# Tuning a minibinder against a response regulator

The target was a response regulator, a type of protein used in two-component signaling. Its binding site was largely helical, with strand and loop residues alongside, and mixed hydrophobic side chains with charged and polar ones.

Target sequence: MQRVLIVEDNIRVQQIFKHIAAQYLDVLVDFASSLTQCKQLLSQTSYSLALVDLPLSGQTDMDVARYILSQGIPTLLMTTQLEESTRLKMLELGIIDYIIKDNRDSYLYAIKFVAQLLRNQGRKALIVDNSLLSSSLVKQMLEKQLFDVITADNSAQALHILNHNRAIKLVITNHNLTDMNGFELIRAIRNVKSREQLAIIGLADVYSYGVATQFIKSGANDFLTKPFTHEEFHFRVVKTMESLWLGEAIRADLSLDATE

Starting minibinder, 84 residues: SSFSEYDGFNPRDDPELAFLFAFAHLLDHNDPDNDDDLDDFFDDNPKITELLTFDEFSAILEKYPEIFDDDTKRRLRRQFRKHA

Here is the predicted structure of the unmutated complex.
């Protein structure tokens, strides 16, 4: 059974997290309120993921995150405010991402992000891009989201990989491919996989008028316009994958009801 | 930019959960034992009194005794009625 560590020093907030998590997470959840308690729990128990809700009273926020990361545990942060210098320090630690607590929906998003990260484990993402630099950057961000990542240099390779890998649930593609354009690739994929079976996100350049619209018309679930931040990438992927998962869950329920 | 524009939750779908999220935000930024902070909380979250009756709101408070102690419930009930 997978296990998640939530670090939060306010006991009332811990109880709210407990109730939210019970609705959205199908895993065991432990709570820690301090670095000392984190060390005690981690000496006894293995965790798949940690969520650290900053600030923590009486301790520097970076010390708790640094310790959990040093134990090999992927870590997501929440914070009330983030200056650019602090943002850079957090990202350099190797966290998955951070969430600014600027509204009440931030807690829901954090728990949904955790749920999606856990669902990504054992799933594959395919990057279709003929640029090694571009594909390497996207690959690193997808690996942070716990995907196994496969790359393809062109559309023919991508279609071959998709035909032989049922665990692929996400395709990220540019429109500039050497053998066909990315829109033709998307249409070819959609001949065999619906938008609810396989998520496709197009990468659009800001210089290319109409590319974003063309991705959607060809059957992509969404798109990102370059340049994008670390945070924009993760948000878009989480939202797209949640929509895919919700569609799968609805179809499973309808199928079960219909098989009487 | 921030994730402040996350468009995934409609309070009309689950007003109890919307209230709990808003209260977590209050606990992070303000003091639930301060009447001015509670007044601001209800001003900032008008859907709570719009979507819930007093009896429904009061039942939510009783459902979570580990979150809402007797003093907190009393203050929240009073402020709910003021804003209803």
């Amino acid at each position: 059974m997978q296990r998640v560590l939530i670090v939060e020093d306010n006991i009332r907030v811990q109880q709210i997290f407990k109730h939210i998590a019970a609705q959205y997470l199908d895993v065991l959840v432990d709570f820690a309120s301090s670095l000392t308690q984190c060390k005690q729990l981690l000496s006894q128990t293995s965790y798949s993921l940690a969520l650290v809700d900053l600030p923590l009273s009486g301790q520097t926020d970076m010390d708790v995150a640094r310790y959990i990361l040093s134990q090999g545990i992927p870590t997501l942060l929440m914070t009330t405010q983030l200056e650019e210098s602090t943002r850079l320090k957090m990202l350099e630690l190797g966290i998955i991402d951070y969430i600014i607590k600027d509204n009440r929906d931030s807690y829901l998003y954090a728990i949904k992000f955790v749920a999606q990260l856990l669902r990504n484990q054992g799933r594959k993402a395919l990057i279709v891009d003929n640029s090694l630099l571009s594909s390497s950057l996207v690959k690193q961000m997808l690996e942070k989201q716990l995907f196994d990542v496969i790359t393809a240099d062109n559309s023919a390779q991508a279609l071959h990989i998709l035909n032989h890998n049922r665990a692929i649930k996400l395709v990220i593609t540019n429109h500039n491919l050497t053998d066909m354009n990315g829109f033709e690739l998307i249409r070819a994929i959609r001949n065999v996989k619906s938008r609810e079976q396989l998520a496709i996100i197009g990468l659009a350049d800001v210089y290319s008028y109409g590319v974003a619209t063309q991705f959607i018309k060809s059957g992509a679930n969404d798109f990102l316009t370059k340049p994008f931040t670390h945070e924009e990438f993760h948000f878009r992927v989480v939202k797209t994958m949640e929509s895919l998962w919700l569609g799968e869950a609805i179809r499973a329920d309808l199928s079960l009801d219909a098989t009487e | 930019s921030s994730f402040s524009e996350y468009d995934g939750f409609n309070p009309r779908d689950d007003p109890e959960l919307a209230f709990l999220f808003a209260f977590a935000h209050l606990l992070d930024h303000n003091d639930p034992d301060n009447d001015d902070d509670l007044d601001d909380f209800f001003d900032d979250n008008p859907k709570i009194t719009e979507l819930l009756t007093f009896d429904e709101f009061s039942a939510i408070l009783e459902k979570y005794p580990e979150i809402f102690d007797d003093d907190t419930k009393r203050r929240l009930r009073r402020q709910f009625r003021k804003h209803a």

Every structure described here, and every gain, loss or tie in binding, was computed rather than measured. Each candidate was made from the best design so far, called the reference, and compared with it.

## 1. F3Y

Phe3, in the binder's first helix, rested against target Tyr109 and Phe235. Given F3Y, predicted binding stayed about level. Tyr3 kept Phe235 but exchanged the Tyr109 contact for a hydrogen bond to target Asp97, plausibly an even trade. The mutation was not kept.

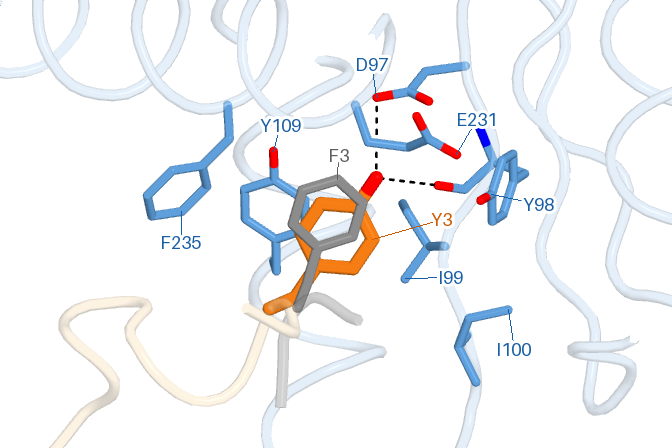
F3Y, with the old side chain in gray, the new one in orange, and target residues including Asp97, Tyr109 and Phe235 in blue. In every panel, a dashed line is a polar contact in that particular model; the discussion ignores those that don't recur across predictions.

## 2. D7V

Binder Asp7, also in helix 1, had no consistent partner on the target. Predicted affinity after D7V was essentially unchanged. Valine reached target Asp105, Leu108 and Tyr109, but binder Leu17 lost target Tyr24, perhaps offsetting the added packing. The starting design remained the reference.

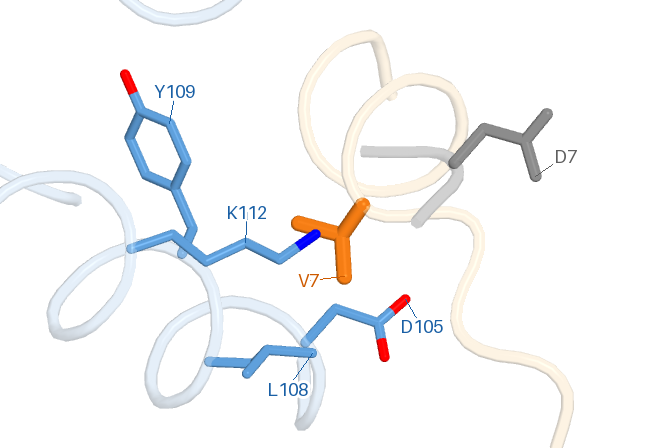
D7V beside target Asp105, Leu108 and Tyr109, with the old binder overlaid on the new pose.

## 3. D28S

Asp28, in binder helix 2, formed a salt bridge with target Lys101 and a hydrogen bond to Tyr107, and lay near target Asp53. The modeled complex suggested that D28S tightened binding greatly.

Serine gave up the salt bridge but still touched Lys101 and bonded to Tyr107. The likely gain was relief from repulsion by Asp53: a salt bridge may not pay for a like charge nearby. This candidate became the reference.

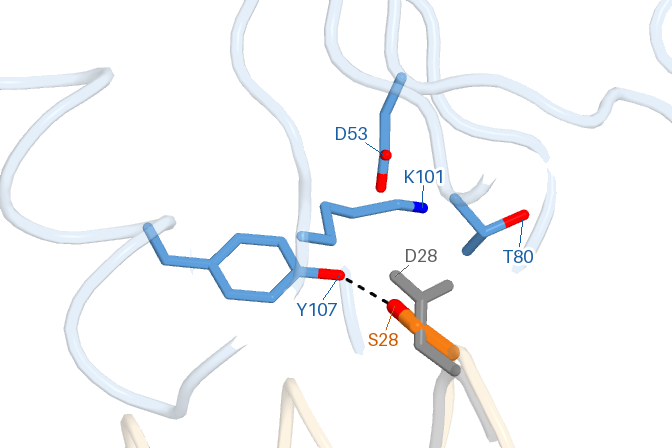
D28S among target Asp53, Thr80, Lys101 and Tyr107.

## 4. F3Y+I67Y

Binder Phe3 touched target Tyr109 and Phe235. Ile67, in a binder loop, lay against target Gln15 and Ile16, its backbone hydrogen-bonded to target Arg12. The F3Y+I67Y variant was predicted to bind far less tightly than the reference and was dropped.

The binder could not be placed reliably, leaving no new contacts to interpret. Since F3Y had been neutral in the starting design, crowding by the larger Tyr67 was the likelier cause, although that mutation was never tested alone.

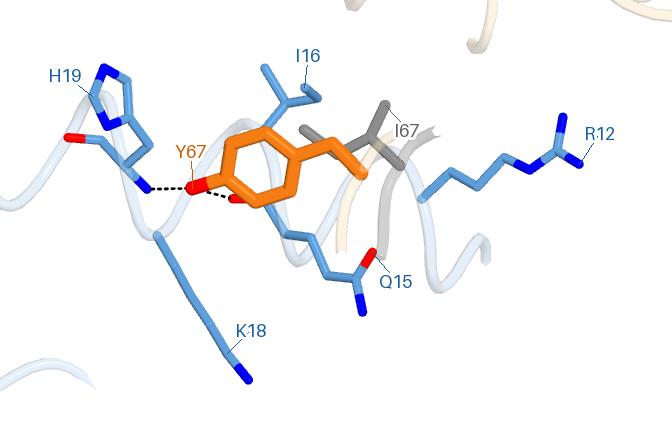
I67Y near target Arg12, Gln15, Ile16 and His19.

## 5. Y6F+I67T

Tyr6, in binder helix 1, contacted target Phe235 and Lys239, while Ile67 met target Arg12, Gln15 and Ile16. For predicted binding, Y6F+I67T was roughly neutral.

Phe6 lay against target Asp105, Leu108, Tyr109, Lys112 and Phe235. Thr67 retained isoleucine's partners and hydrogen-bonded to Gln15 and the Arg12 backbone. Keeping a ring at one position and a compact, branched side chain at the other probably preserved the fit, but the extra contacts brought no clear benefit. Neither mutation was kept.

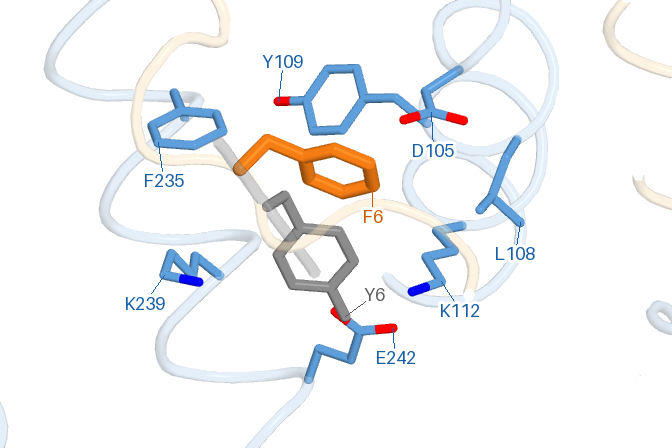
Y6F with target Leu108, Tyr109, Lys112, Phe235 and Lys239.

## 6. Y6E+F9G

Binder Tyr6 leaned on target Phe235 and Lys239, and Phe9, in the following loop, on target Leu108. With Y6E+F9G, predicted binding dropped.

Glu6 found no stable partner, and Gly9 only grazed target Tyr24. The binder shifted, bringing its Pro11 onto Leu108 and its own Arg12 into a salt bridge with target Asp105. These contacts apparently could not replace the buried surface of two aromatic rings, though each mutation's share was unknown. The reference stood.

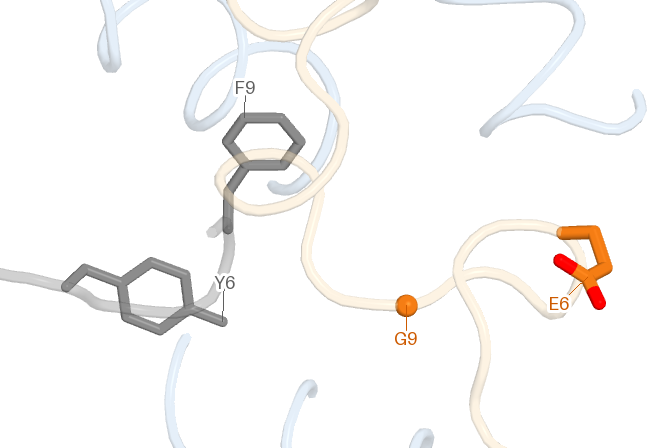
Y6E+F9G, with the old binder overlaid on the new pose and no target residue near enough to be drawn.

## 7. L17F+H25R

In binder helix 2, Leu17 touched target Tyr24, and His25 lay along target Asp102, Asn103 and Arg104. Computed affinity after L17F+H25R was sharply reduced.

Phe17 met target Gln23 and Tyr24, while Arg25 kept only Asp102 and Asn103. Binder Asn45 also lost its hydrogen bond to Arg104, and binder Phe9 and Leu20 lost packing on target Leu108 and His19, respectively. Repulsion between Arg25 and Arg104 was one possible cause and the bulk of Phe17 another. Both mutations were discarded.

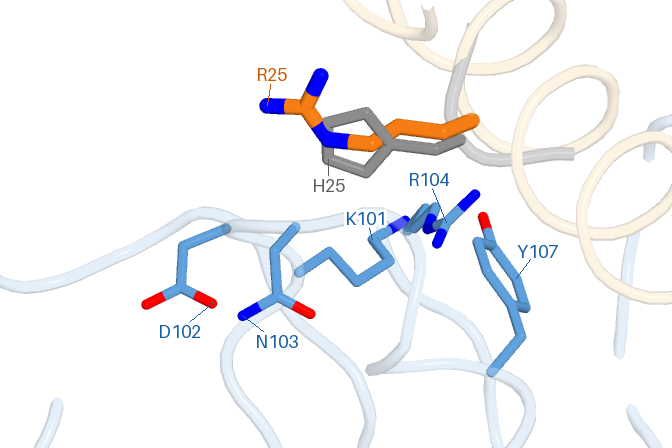
H25R beside target Asp102, Asn103 and Arg104.

## 8. S28F

Binder Ser28 touched target Lys101 and hydrogen-bonded to Tyr107. Modeling suggested that S28F loosened binding greatly, and it yielded no trustworthy arrangement of the complex. Phenylalanine lacks serine's hydroxyl and was probably too large for this polar spot, so being uncharged was not enough. Ser28 stayed.

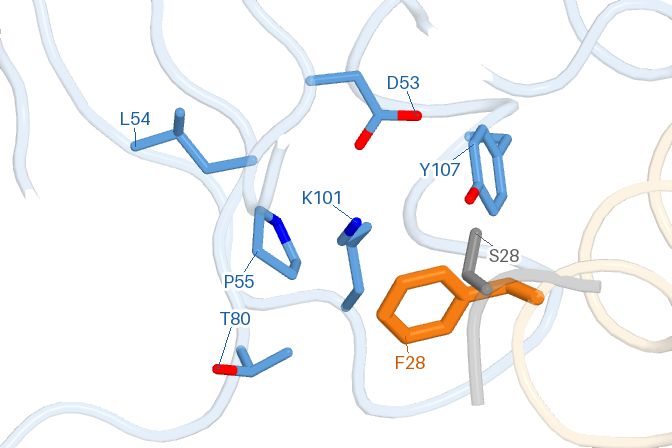
S28F among target Asp53, Thr80, Lys101 and Tyr107.

## 9. D7V with Ser28 present

In the reference carrying D28S, binder Asp7 still lacked a lasting target contact. The D7V variant was expected to bind about as well as that reference. Valine again reached target Asp105, Leu108 and Tyr109, and the contacts did not explain why this failed to help. The mutation was left out.

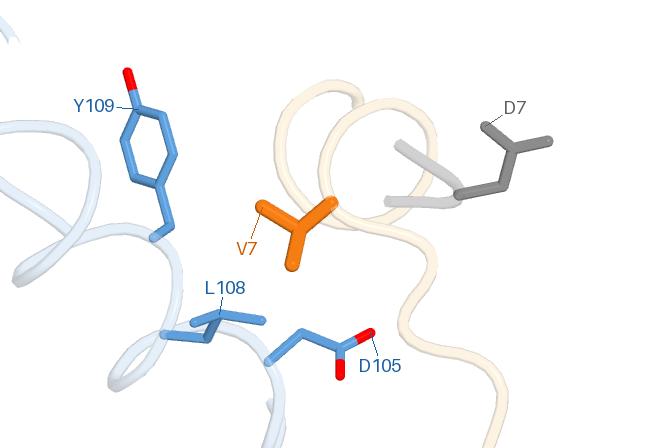
D7V near target Asp105, Leu108 and Tyr109, with the old binder superimposed on the new pose.

## 10. A24H

Ala24, in binder helix 2, sat against target Ile16 and Tyr107. For modeled binding, A24H was detrimental.

Histidine touched target Val13 and Ile16, and the binder moved. Its Asp14 gained hydrogen bonds to target His19 and Gln23, but its Phe21 came away from target Ile20 and Leu108, and its Ala22 from Arg104. Alanine's small size probably let the helix sit close, and it was retained.

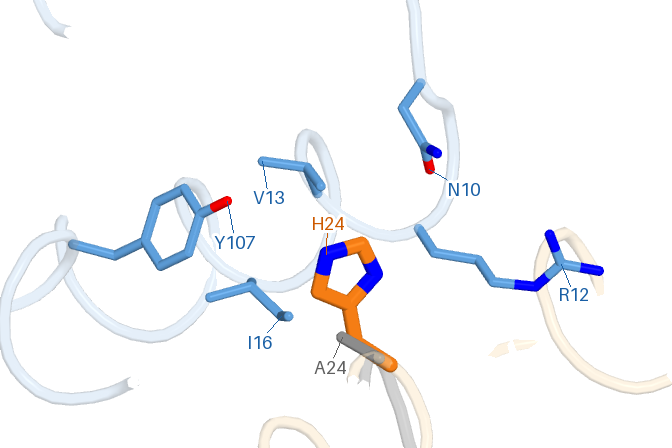
A24H near target Val13, Ile16 and Tyr107, with the old binder overlaid on the new pose.

## 11. F21M

Binder Phe21, a helical turn from Ala24, contacted target Ile20 and Leu108. Given F21M, predicted binding rose substantially.

Methionine kept both partners and added target Arg104, although binder Tyr64 lost its packing against target His19. A flexible hydrophobic chain may have followed this surface better than a rigid ring. The new reference carried F21M+D28S.

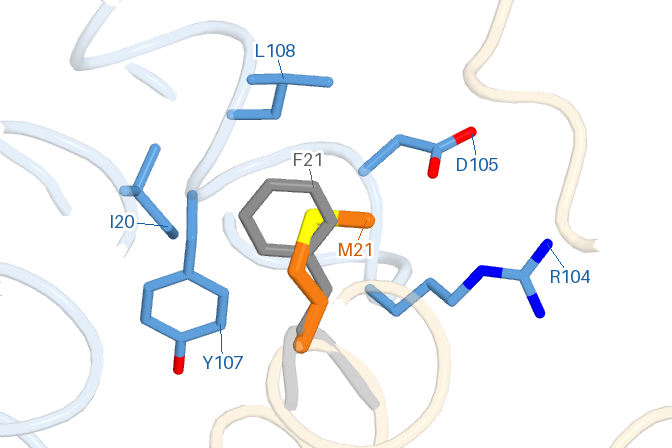
F21M among target Ile20, Arg104 and Leu108.

## 12. S2T+E66D

Ser2, in binder helix 1, had no regular target partner, and Glu66, in a binder loop, touched target Gln15. Predicted affinity after S2T+E66D was about the same. Thr2 merely brushed target Asp102, and Asp66 stayed on Gln15. These conservative changes probably altered too little to matter, and neither was kept.

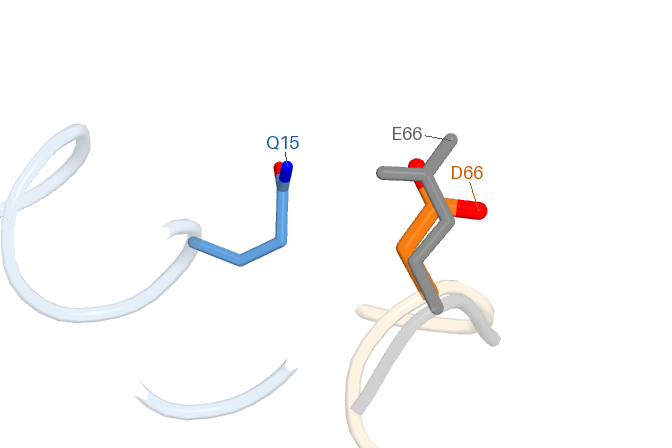
E66D beside target Gln15.

## 13. H25Y

Binder His25 lay against target Asp102, Asn103 and Arg104. The modeled complex suggested that H25Y did not appreciably change binding. Tyrosine held the same partners, so one ring apparently could stand in for another. Elsewhere, binder Asp69 lost its salt bridge to target Arg12 without evident net cost. His25 was retained.

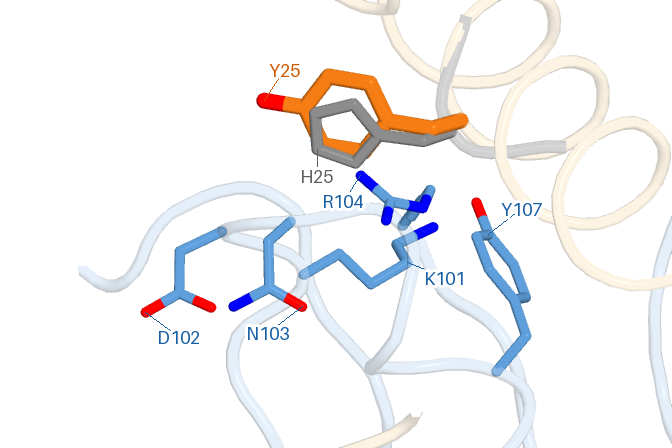
H25Y alongside target Asp102, Asn103 and Arg104.

## 14. F3Y+D7V

In the reference, binder Phe3 touched only target Phe235, and Asp7 had no steady partner. The F3Y+D7V variant was predicted to bind more tightly.

Tyr3 now lay against target Ile99, Ile100, Ser106 and Tyr109 and hydrogen-bonded to the Ile100 backbone, while Val7 covered target Leu108 and Tyr109. Binder Ser4 gained hydrogen bonds to target Asn103 and Asp105, though binder His25 lost target Arg104.

Each mutation had been neutral alone, so together they may have reseated helix 1. Those earlier candidates lacked Met21, however, so the changed background could also have mattered. Both mutations were kept.

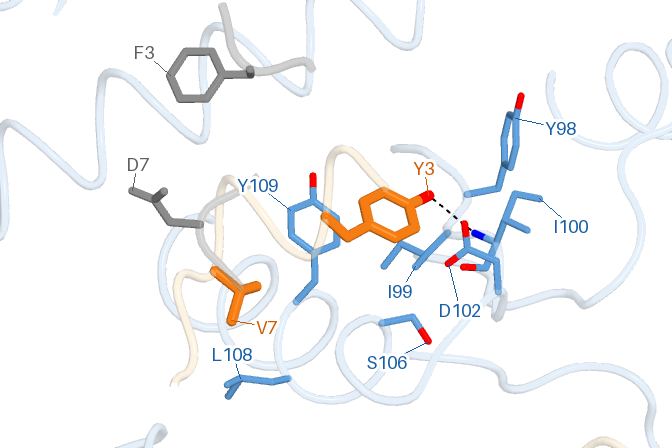
F3Y+D7V with target Ile99, Ile100, Ser106, Leu108 and Tyr109, the old binder overlaid on the new pose.

## What this target wants from a binder

The best design overall carried F3Y+D7V+F21M+D28S and was predicted to bind far more tightly than the start, with a confidently modeled interface.

Final sequence: SSYSEYVGFNPRDDPELAFLMAFAHLLSHNDPDNDDDLDDFFDDNPKITELLTFDEFSAILEKYPEIFDDDTKRRLRRQFRKHA

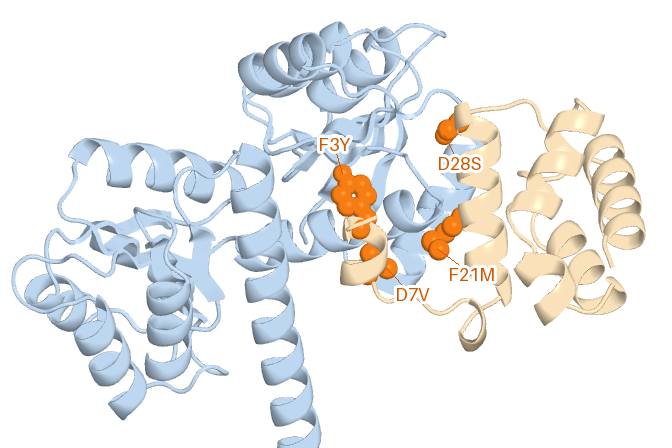
The final complex, with the target in pale blue, the binder in pale orange and the side chains changed by F3Y+D7V+F21M+D28S as orange spheres.

The largest predicted gains came in binder helix 2. There the predictions favored a small, uncharged hydrogen-bonding residue at position 28, near target Asp53 and Tyr107, and flexible, hydrophobic methionine at 21, against target Ile20 and Leu108. They preferred alanine to histidine at 24 and accepted histidine or tyrosine at 25.

Around helix 1, they favored Tyr3 together with Val7, and aromatic rings at 6 and 9, covering the target surface around Leu108, Tyr109 and Phe235. At binder position 67, compact isoleucine or threonine suited target Arg12, Gln15 and Ile16.

The predictions argued against a negative charge at binder position 28 and bulk at 24 or 28. With less certainty, because the mutations came in pairs, they also disfavored tyrosine at 67, Phe17 combined with Arg25, and removing both rings at 6 and 9.